Mutations in a nanobody designed against a bacterial 5'-nucleotidase

The starting design was a 121-residue nanobody (VHH) that sat against a bacterial 5'-nucleotidase mainly through its CDR2 and CDR3 loops. All structures and outcomes were computed predictions, not measurements. Numbering is sequential along each chain and follows no antibody scheme.

Target, possibly a single domain: MPYQIEDKFVTAVASSALFDLTESDSVFRTRGEDEYRQYQREHETDVLNTGVAFPLIKRLLSMNGATAEDQPVEVVLLSRNDPDTGLRVFKSIEHYKLPISRAVFVAGRNPFQYMEAFNASLFLSGNPADVKEAVERGFPAGCIYPTDFIDDDEDHWI

Starting design: QVQLVESGGGLVQAGGSLRLSCAASGRDFSILAAGWFRQAPGKEREFVAVVLWKLGATDYAHSVKGRFTISRDNAKNTVYLQMNSLKPEDTAVYYCAVFVVEPSKPVLDYWGQGTQVTVSS

Here is the predicted structure of the unmutated complex.
Amino acid sequence: MPYQIEDKFVTAVASSALFDLTESDSVFRTRGEDEYRQYQREHETDVLNTGVAFPLIKRLLSMNGATAEDQPVEVVLLSRNDPDTGLRVFKSIEHYKLPISRAVFVAGRNPFQYMEAFNASLFLSGNPADVKEAVERGFPAGCIYPTDFIDDDEDHWI
Amino acid sequence: QVQLVESGGGLVQAGGSLRLSCAASGRDFSILAAGWFRQAPGKEREFVAVVLWKLGATDYAHSVKGRFTISRDNAKNTVYLQMNSLKPEDTAVYYCAVFVVEPSKPVLDYWGQGTQVTVSS
């Protein structure tokens, strides 16, 4: 039995790309960190809306089979959000029944050191600056852009 | 730069088969994933199939599952779409898309020019 040799397609995705954090980001920008944390705690049970990367991540995860040995894909959530936001993200993951194996919340610090630890094959973000930094460090990275159409739930590859 | 060459389209009777090919060539690139998309007249482009290059994991649109098979030849940087039990509803222009890693660039998608598949009843 291979214990570390198994190769997987590991995608690290920013939480703000997986879920729509627009409202909570607005609270942080306009009302500061303390109000933002209170807002997130008050909305802990409110499921986040899907973000621009959600359809892609769901499709990647659907490639996994029913057995532990048929798991060619792994998705790791990387986030600069604090632990309070992390609880809401976990609740949303459970609600959408996403089999995301690992998540790291680093409260605004740069998450790229964790890409090496996870042996990530791809980093996905809606933030062009983060994508540029990942590429400069030699990590494959793609930028995903938002869409305005609710009834047009198509994937956008970059 | 990466260049894509598609082939294998054409006219076929319902119930027939076609095999599409898409070969990628260039310098200093590796393929992360490749897939097929299609666009019927007056409709938006839709996903058909994808293969992740490293382990060969595949996924399909529901409408083609069981009838179409995506595969790749790692040595030739070529992705294939075997289309069996074709229906008139499969009539479309088929595009291959290849997602590549190149030095000092974000992952880029390259698209073929498209190949027409017409299924007559």

In CDR2, Leu52 lay against the target's hydrophobic Phe9, Leu60 and Met63, while Leu55 and Ala57 met target Pro72. Binder Asp59 formed a salt bridge with target Arg59 and a hydrogen bond to Ser62. In CDR3, Phe99, Val101 and Pro106 contacted target Trp157, Pro140 and Val135, respectively, and the backbone of Val107 paired with that of target Ala141. Elsewhere, binder Leu32 rested on target Leu122 and binder Phe47 on target Arg59.

Candidate 1. The mutation was Asp109 to Ile, at a CDR3 position with no lasting target contact. The candidate ranked about level with the start, which remained the working design. Isoleucine found no steady partner either, which probably explained why losing the charge mattered little.

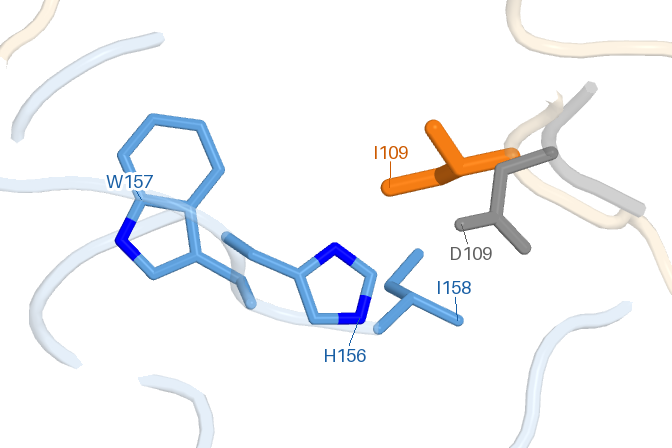
Asp109 to Ile near target His156, Trp157 and Ile158, with the old side chain gray, the new one orange and target residues blue. The close-ups each come from a single predicted structure, whose polar contacts are dashed; only those that persist from model to model count as bonds in the text.

Candidate 2. Lys54 to Arg altered a CDR2 residue that only grazed target Lys8. Predicted affinity was higher, and this became the working design. Arg54 formed a salt bridge with target Asp7 and a hydrogen bond to the backbone of Lys8. Since the charge was unchanged, the gain likely came from the reach and multiple hydrogen-bond donors of the guanidinium group.

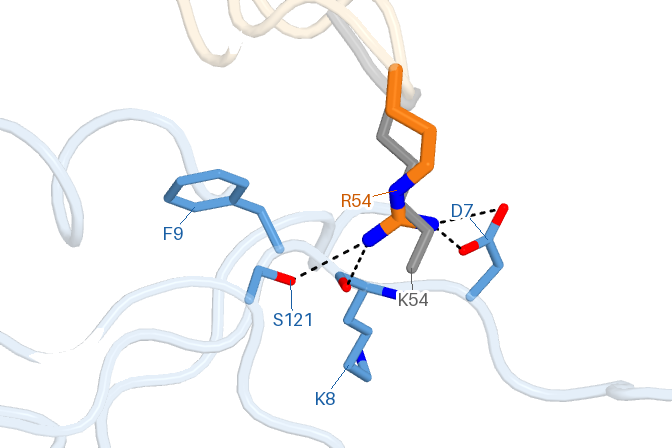
Lys54 to Arg, with target Asp7, Lys8 and Phe9.

Candidate 3. Leu52 to Val shortened the CDR2 side chain lying against target Phe9 and Met63. The calculation strongly disfavored it, and leucine was kept. The candidate could not be placed reliably on the target. Valine may have been too short to fill this hydrophobic patch.

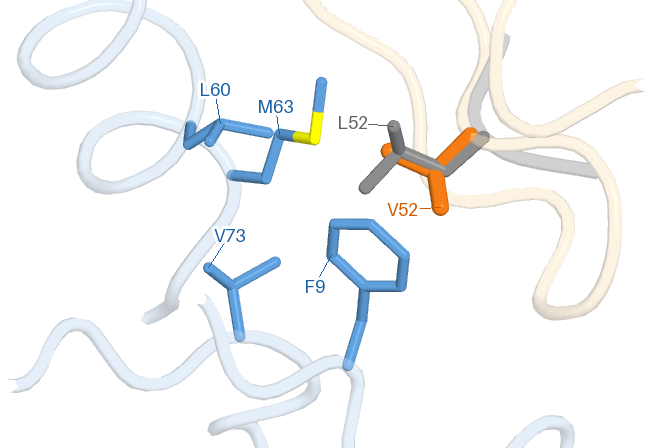
Leu52 to Val, with target Phe9, Leu60 and Met63.

Candidate 4. In CDR3, Val107 to Ile enlarged a residue that contacted target Pro140 and Ala141 and shared a backbone hydrogen bond with the latter. The candidate ranked far lower and was dropped. No dependable model of the complex emerged, so contacts could not explain why so small an addition cost so much.

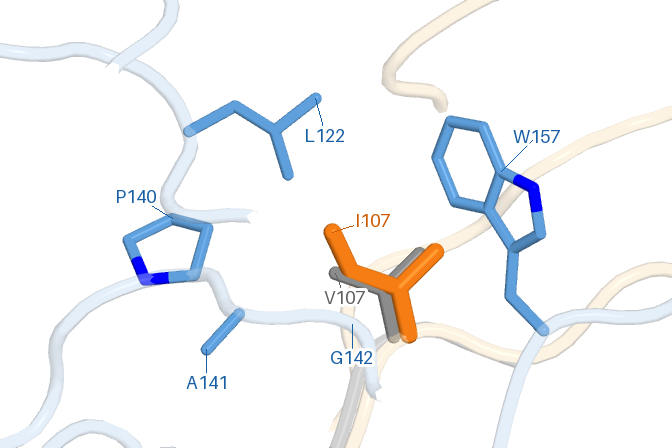
Val107 to Ile, with target Leu122, Pro140 and Ala141.

Candidate 5. Ala57 to Met put a long side chain where a small CDR2 residue had met target Pro72. This was predicted to be severely damaging, and alanine stayed. The binding geometry was uncertain, but methionine plausibly lacked room against the target loop.

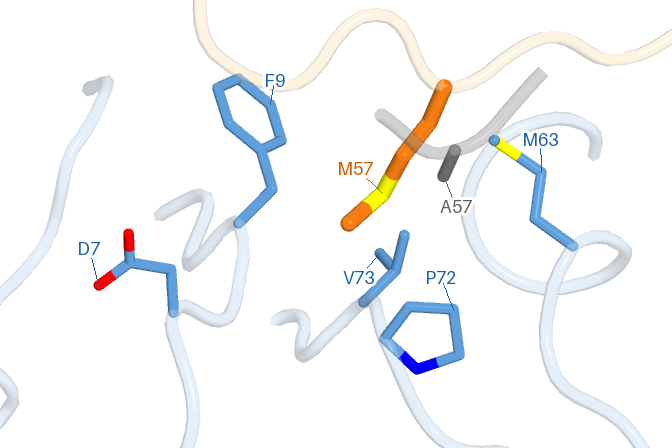
Ala57 to Met, with target Met63, Pro72 and Val73.

Candidate 6. Leu52 to Met placed an unbranched side chain at the contact with target Phe9 and Met63. The candidate ranked lower and was set aside, with no trustworthy placement on the target. Together with the valine result, this suggested that the patch suited leucine's shape and that hydrophobicity alone was insufficient.

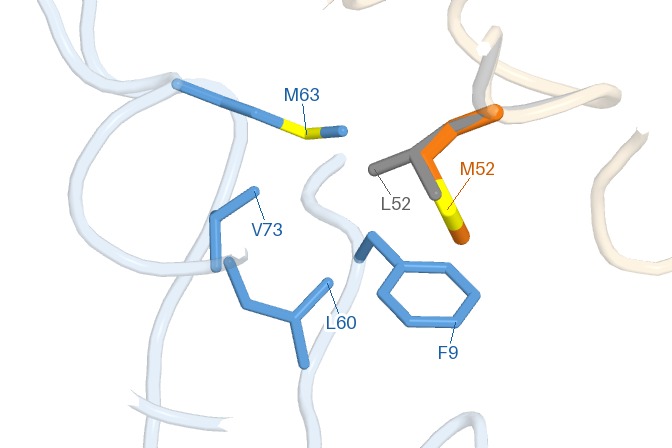
Leu52 to Met overlaid on the earlier pose, with target Phe9, Leu60 and Met63.

Candidate 7. Arg54 to Gly was combined with Ser104 to Arg. Arg54 had engaged target Asp7 and Lys8, whereas Ser104 in CDR3 had only brushed target Val135. Predicted affinity was lower, and neither mutation was kept. The complex was not modelled with confidence. Loss of the salt bridge was a plausible cause, although the two mutations were not tested separately.

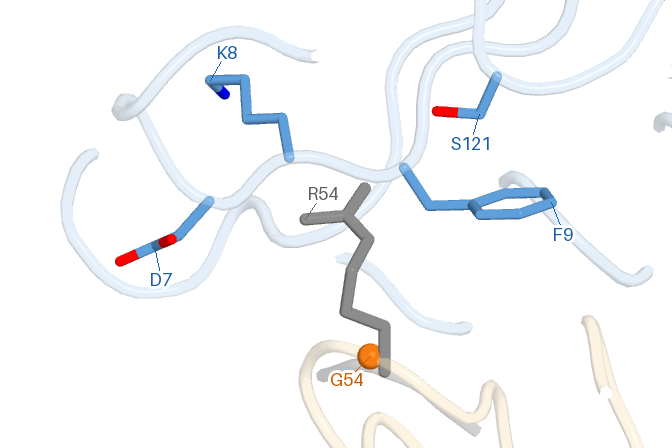
Arg54 to Gly, with target Asp7, Lys8 and Phe9.

Candidate 8. Lys105 to Gly removed a CDR3 side chain in marginal contact with target Val135. The mutation was heavily disfavored by the calculation and was discarded. No reliable pose resulted, and the slight original contact did not account for the loss. Glycine may have made the loop too flexible.

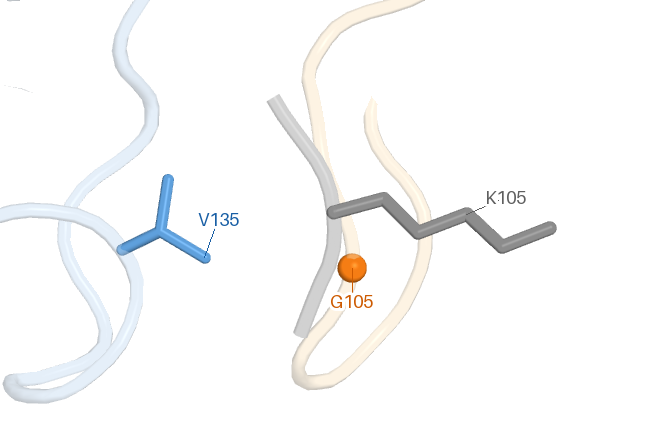
Lys105 to Gly overlaid on the earlier pose, with target Val135.

Candidate 9. Pro106 to Phe and Val107 to Phe were made together. The proline had lightly touched target Val131, Val135 and Ala141, and the valine had rested on Pro140 and Ala141. The pair was predicted to be tolerated, without a gain, and was not adopted. Phe106 lay against target Val131 and Val135, while Phe107 reached target Leu122, Leu124 and Gly142 and kept the backbone bond. Binder Lys105 gained contacts with target Val135 and Gly138 and a backbone bond to Ala141. Added contacts thus did not ensure a higher rank. Size alone also seemed unlikely to explain the isoleucine result at position 107, though here its neighbor had changed too.

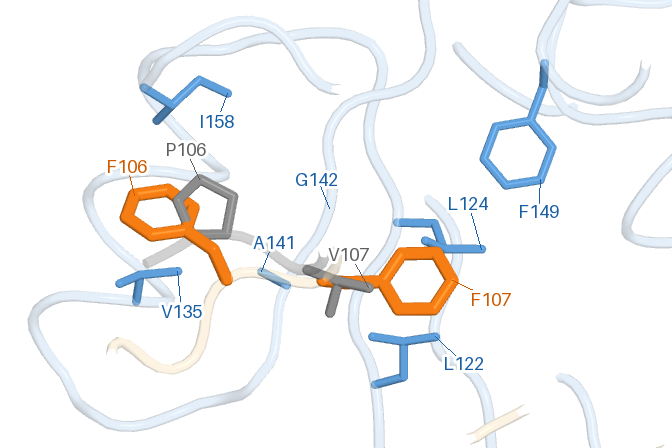
Pro106 to Phe and Val107 to Phe, with target Leu122, Leu124, Val135 and Ala141.

Candidate 10. Pro106 to Leu changed only the residue skimming target Val131, Val135 and Ala141. The candidate ranked higher and became the working design, retaining Arg54. Leucine touched the same residues just as lightly, but binder Lys105 settled against target Val135 and Gly138, and binder Asp59 added packing against target Arg59. The benefit may have been indirect, with removal of the proline ring letting the loop seat better.

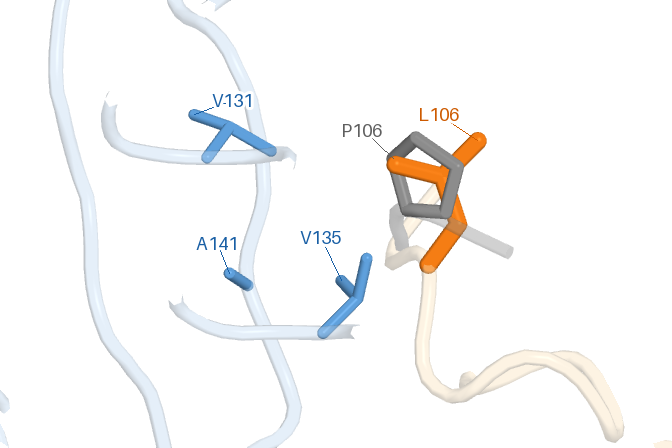
Pro106 to Leu, with target Val131, Val135 and Ala141.

Candidate 11. Asp28 to Thr in CDR1 accompanied Leu108 to Asn in CDR3, both at positions without persistent target contact. The ranking was essentially unchanged, and the working design stood. Neither new residue engaged the target, the likely reason for the neutral result.

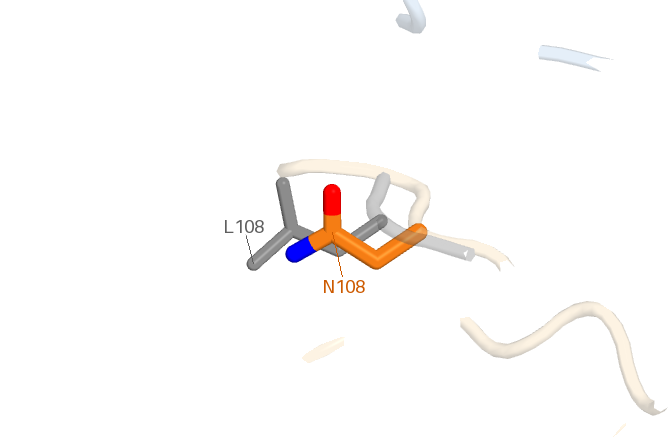
Leu108 to Asn, with no target residue close enough to draw.

Candidate 12. Lys105 to Gly was made again, now beside Leu106. Here the lysine lay along target Val135, Gly138 and Pro140, with a backbone hydrogen bond to Ala141. Predicted affinity was far lower, so lysine was retained. No credible complex was obtained. Glycine can still make backbone bonds, so lost side-chain packing or a looser loop was the likelier cause.

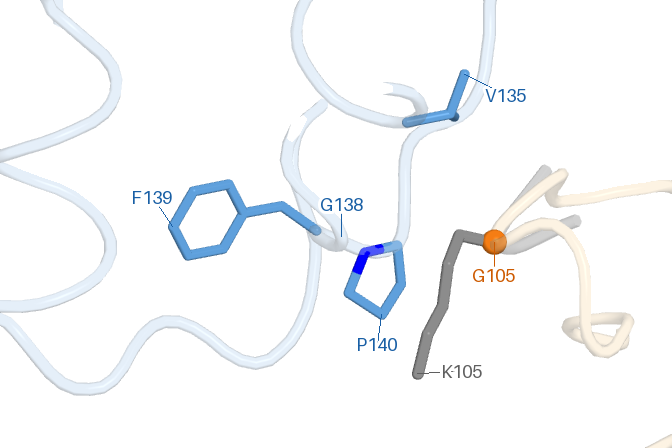
Lys105 to Gly overlaid on the earlier pose, with target Val135, Gly138 and Pro140.

Candidate 13. Leu32 to Ile was paired with Leu55 to His. Leu32 in CDR1 had only glancing contact with target Phe9 and Leu122, while Leu55 covered target Asp7, Lys8, Phe9 and Pro72. The calculation neither favored nor disfavored the pair, and it was not carried forward. Ile32 pressed against Phe9, His55 kept only Asp7 and Pro72, and binder Arg54 lost its hydrogen bond to target Lys8. Gains and losses may have cancelled.

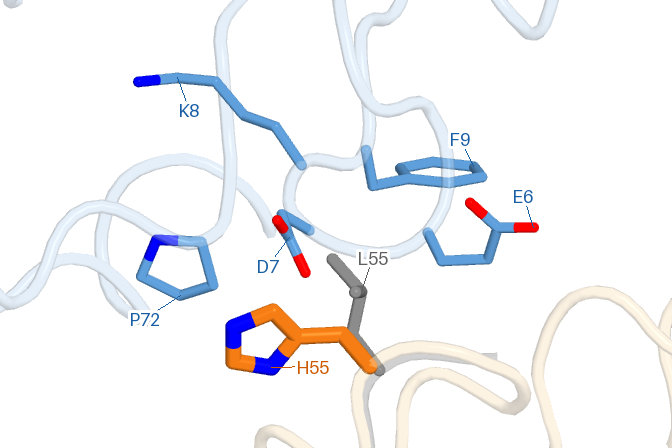
Leu55 to His, with target Asp7, Lys8, Phe9 and Pro72.

Candidate 14. Leu32 to Ile was paired with Leu106 to Tyr. Both leucines had made only light contacts, the first with target Phe9 and Leu122, the second with target Val131, Val135 and Ala141. The candidate ranked far higher and became the working design. Ile32 nestled against Phe9 and Leu122, and Tyr106 against Val131 and Val135, which lie a helical turn apart and plausibly suited a broad ring. The nanobody also shifted: framework Phe37 and Arg45 met target Phe149, Arg45 formed a backbone hydrogen bond with target Ile150, and binder Phe99 left target Trp157. This comparison alone could not divide the credit between the mutations.

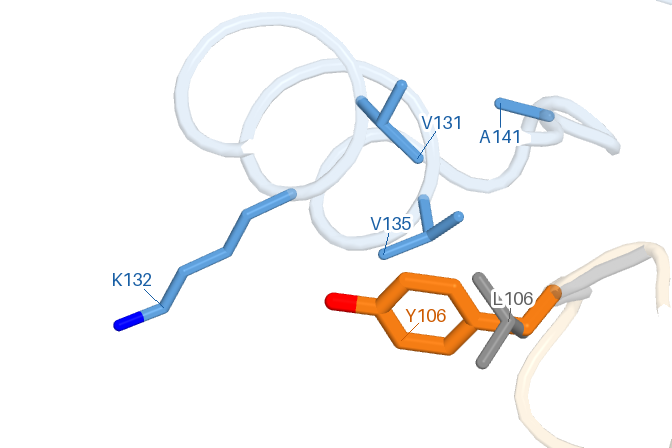
Leu106 to Tyr, with target Val131, Lys132 and Val135.

Candidate 15. Lys105 to His replaced the residue spanning target Val135, Gly138 and Pro140 and backbone-bonded to Ala141. It was predicted to be highly damaging and was rejected. The pose could not be assigned with confidence. Taken with the glycine results, this suggested a need for lysine's long chain or possibly its charge, although no salt bridge had been seen there.

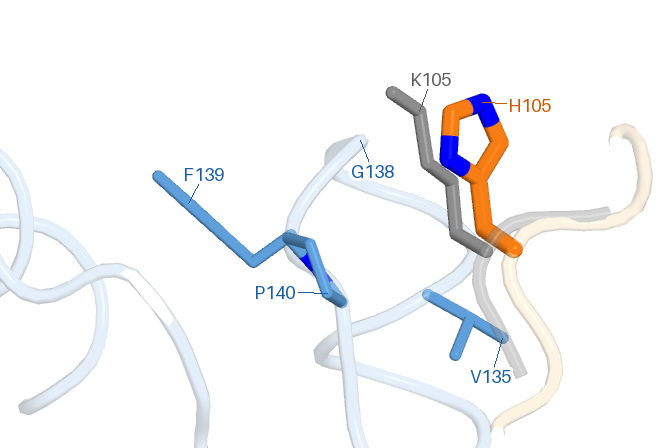
Lys105 to His overlaid on the earlier pose, with target Val135, Gly138 and Pro140.

Candidate 16. Tyr106 to Leu removed the ring lying on target Val131 and Val135 while leaving binder Ile32 in place. The candidate ranked far lower, and tyrosine was kept. No well-defined complex was predicted. The reversal isolated Tyr106 as important in this background, probably for its coverage of the two valines, and indicated that Ile32 alone did not deliver the earlier gain.

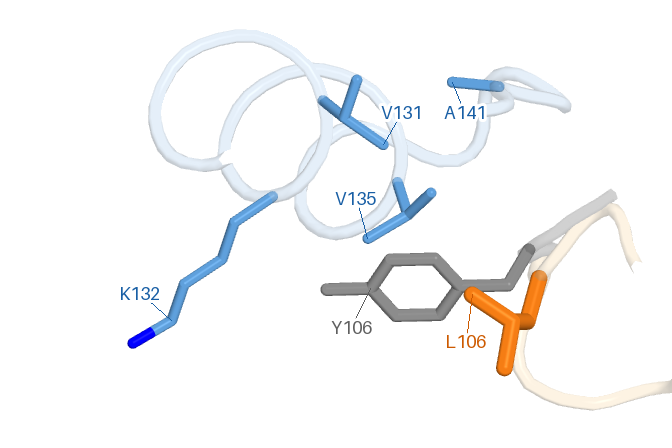
Tyr106 to Leu overlaid on the earlier pose, with target Val131, Lys132 and Val135.

The best design was candidate 14, which differed from the start by Leu32 to Ile, Lys54 to Arg and Pro106 to Tyr. It ranked far higher than the starting design, and its interface was predicted with moderate confidence.

Final design: QVQLVESGGGLVQAGGSLRLSCAASGRDFSIIAAGWFRQAPGKEREFVAVVLWRLGATDYAHSVKGRFTISRDNAKNTVYLQMNSLKPEDTAVYYCAVFVVEPSKYVLDYWGQGTQVTVSS

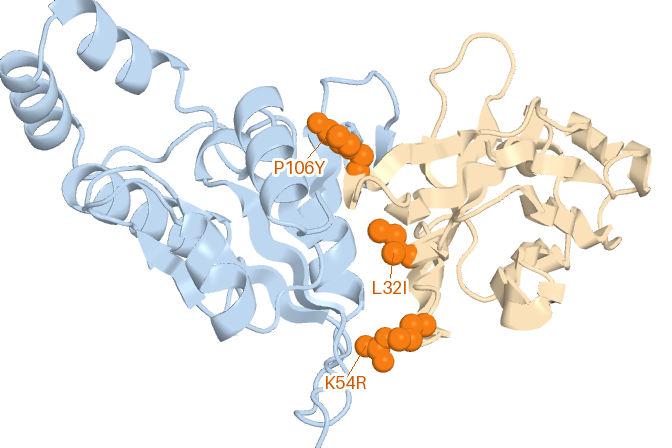
The final complex, with the target pale blue, the binder pale orange and side chains that differ from the start as orange spheres.

In CDR3, the predictions favored tyrosine at 106 over target Val131 and Val135, flanked by Lys105 and Val107, whose backbones both bonded to target Ala141. In CDR2, they favored leucine at 52 against target Phe9 and Met63, arginine at 54 beside target Asp7, and a small residue at 57 against target Pro72. Ile32 added hydrophobic contact, though its own benefit was not established. The modelled interface also included the salt bridge from binder Asp59 to target Arg59 and framework contacts around target Phe149 and Ile150, none of which was tested by mutation. The calculation disfavored valine or methionine at 52, methionine at 57, glycine or histidine at 105, a return to leucine at 106 and isoleucine at 107. Mutations at the noncontacting positions 28, 108 and 109 offered no predicted advantage.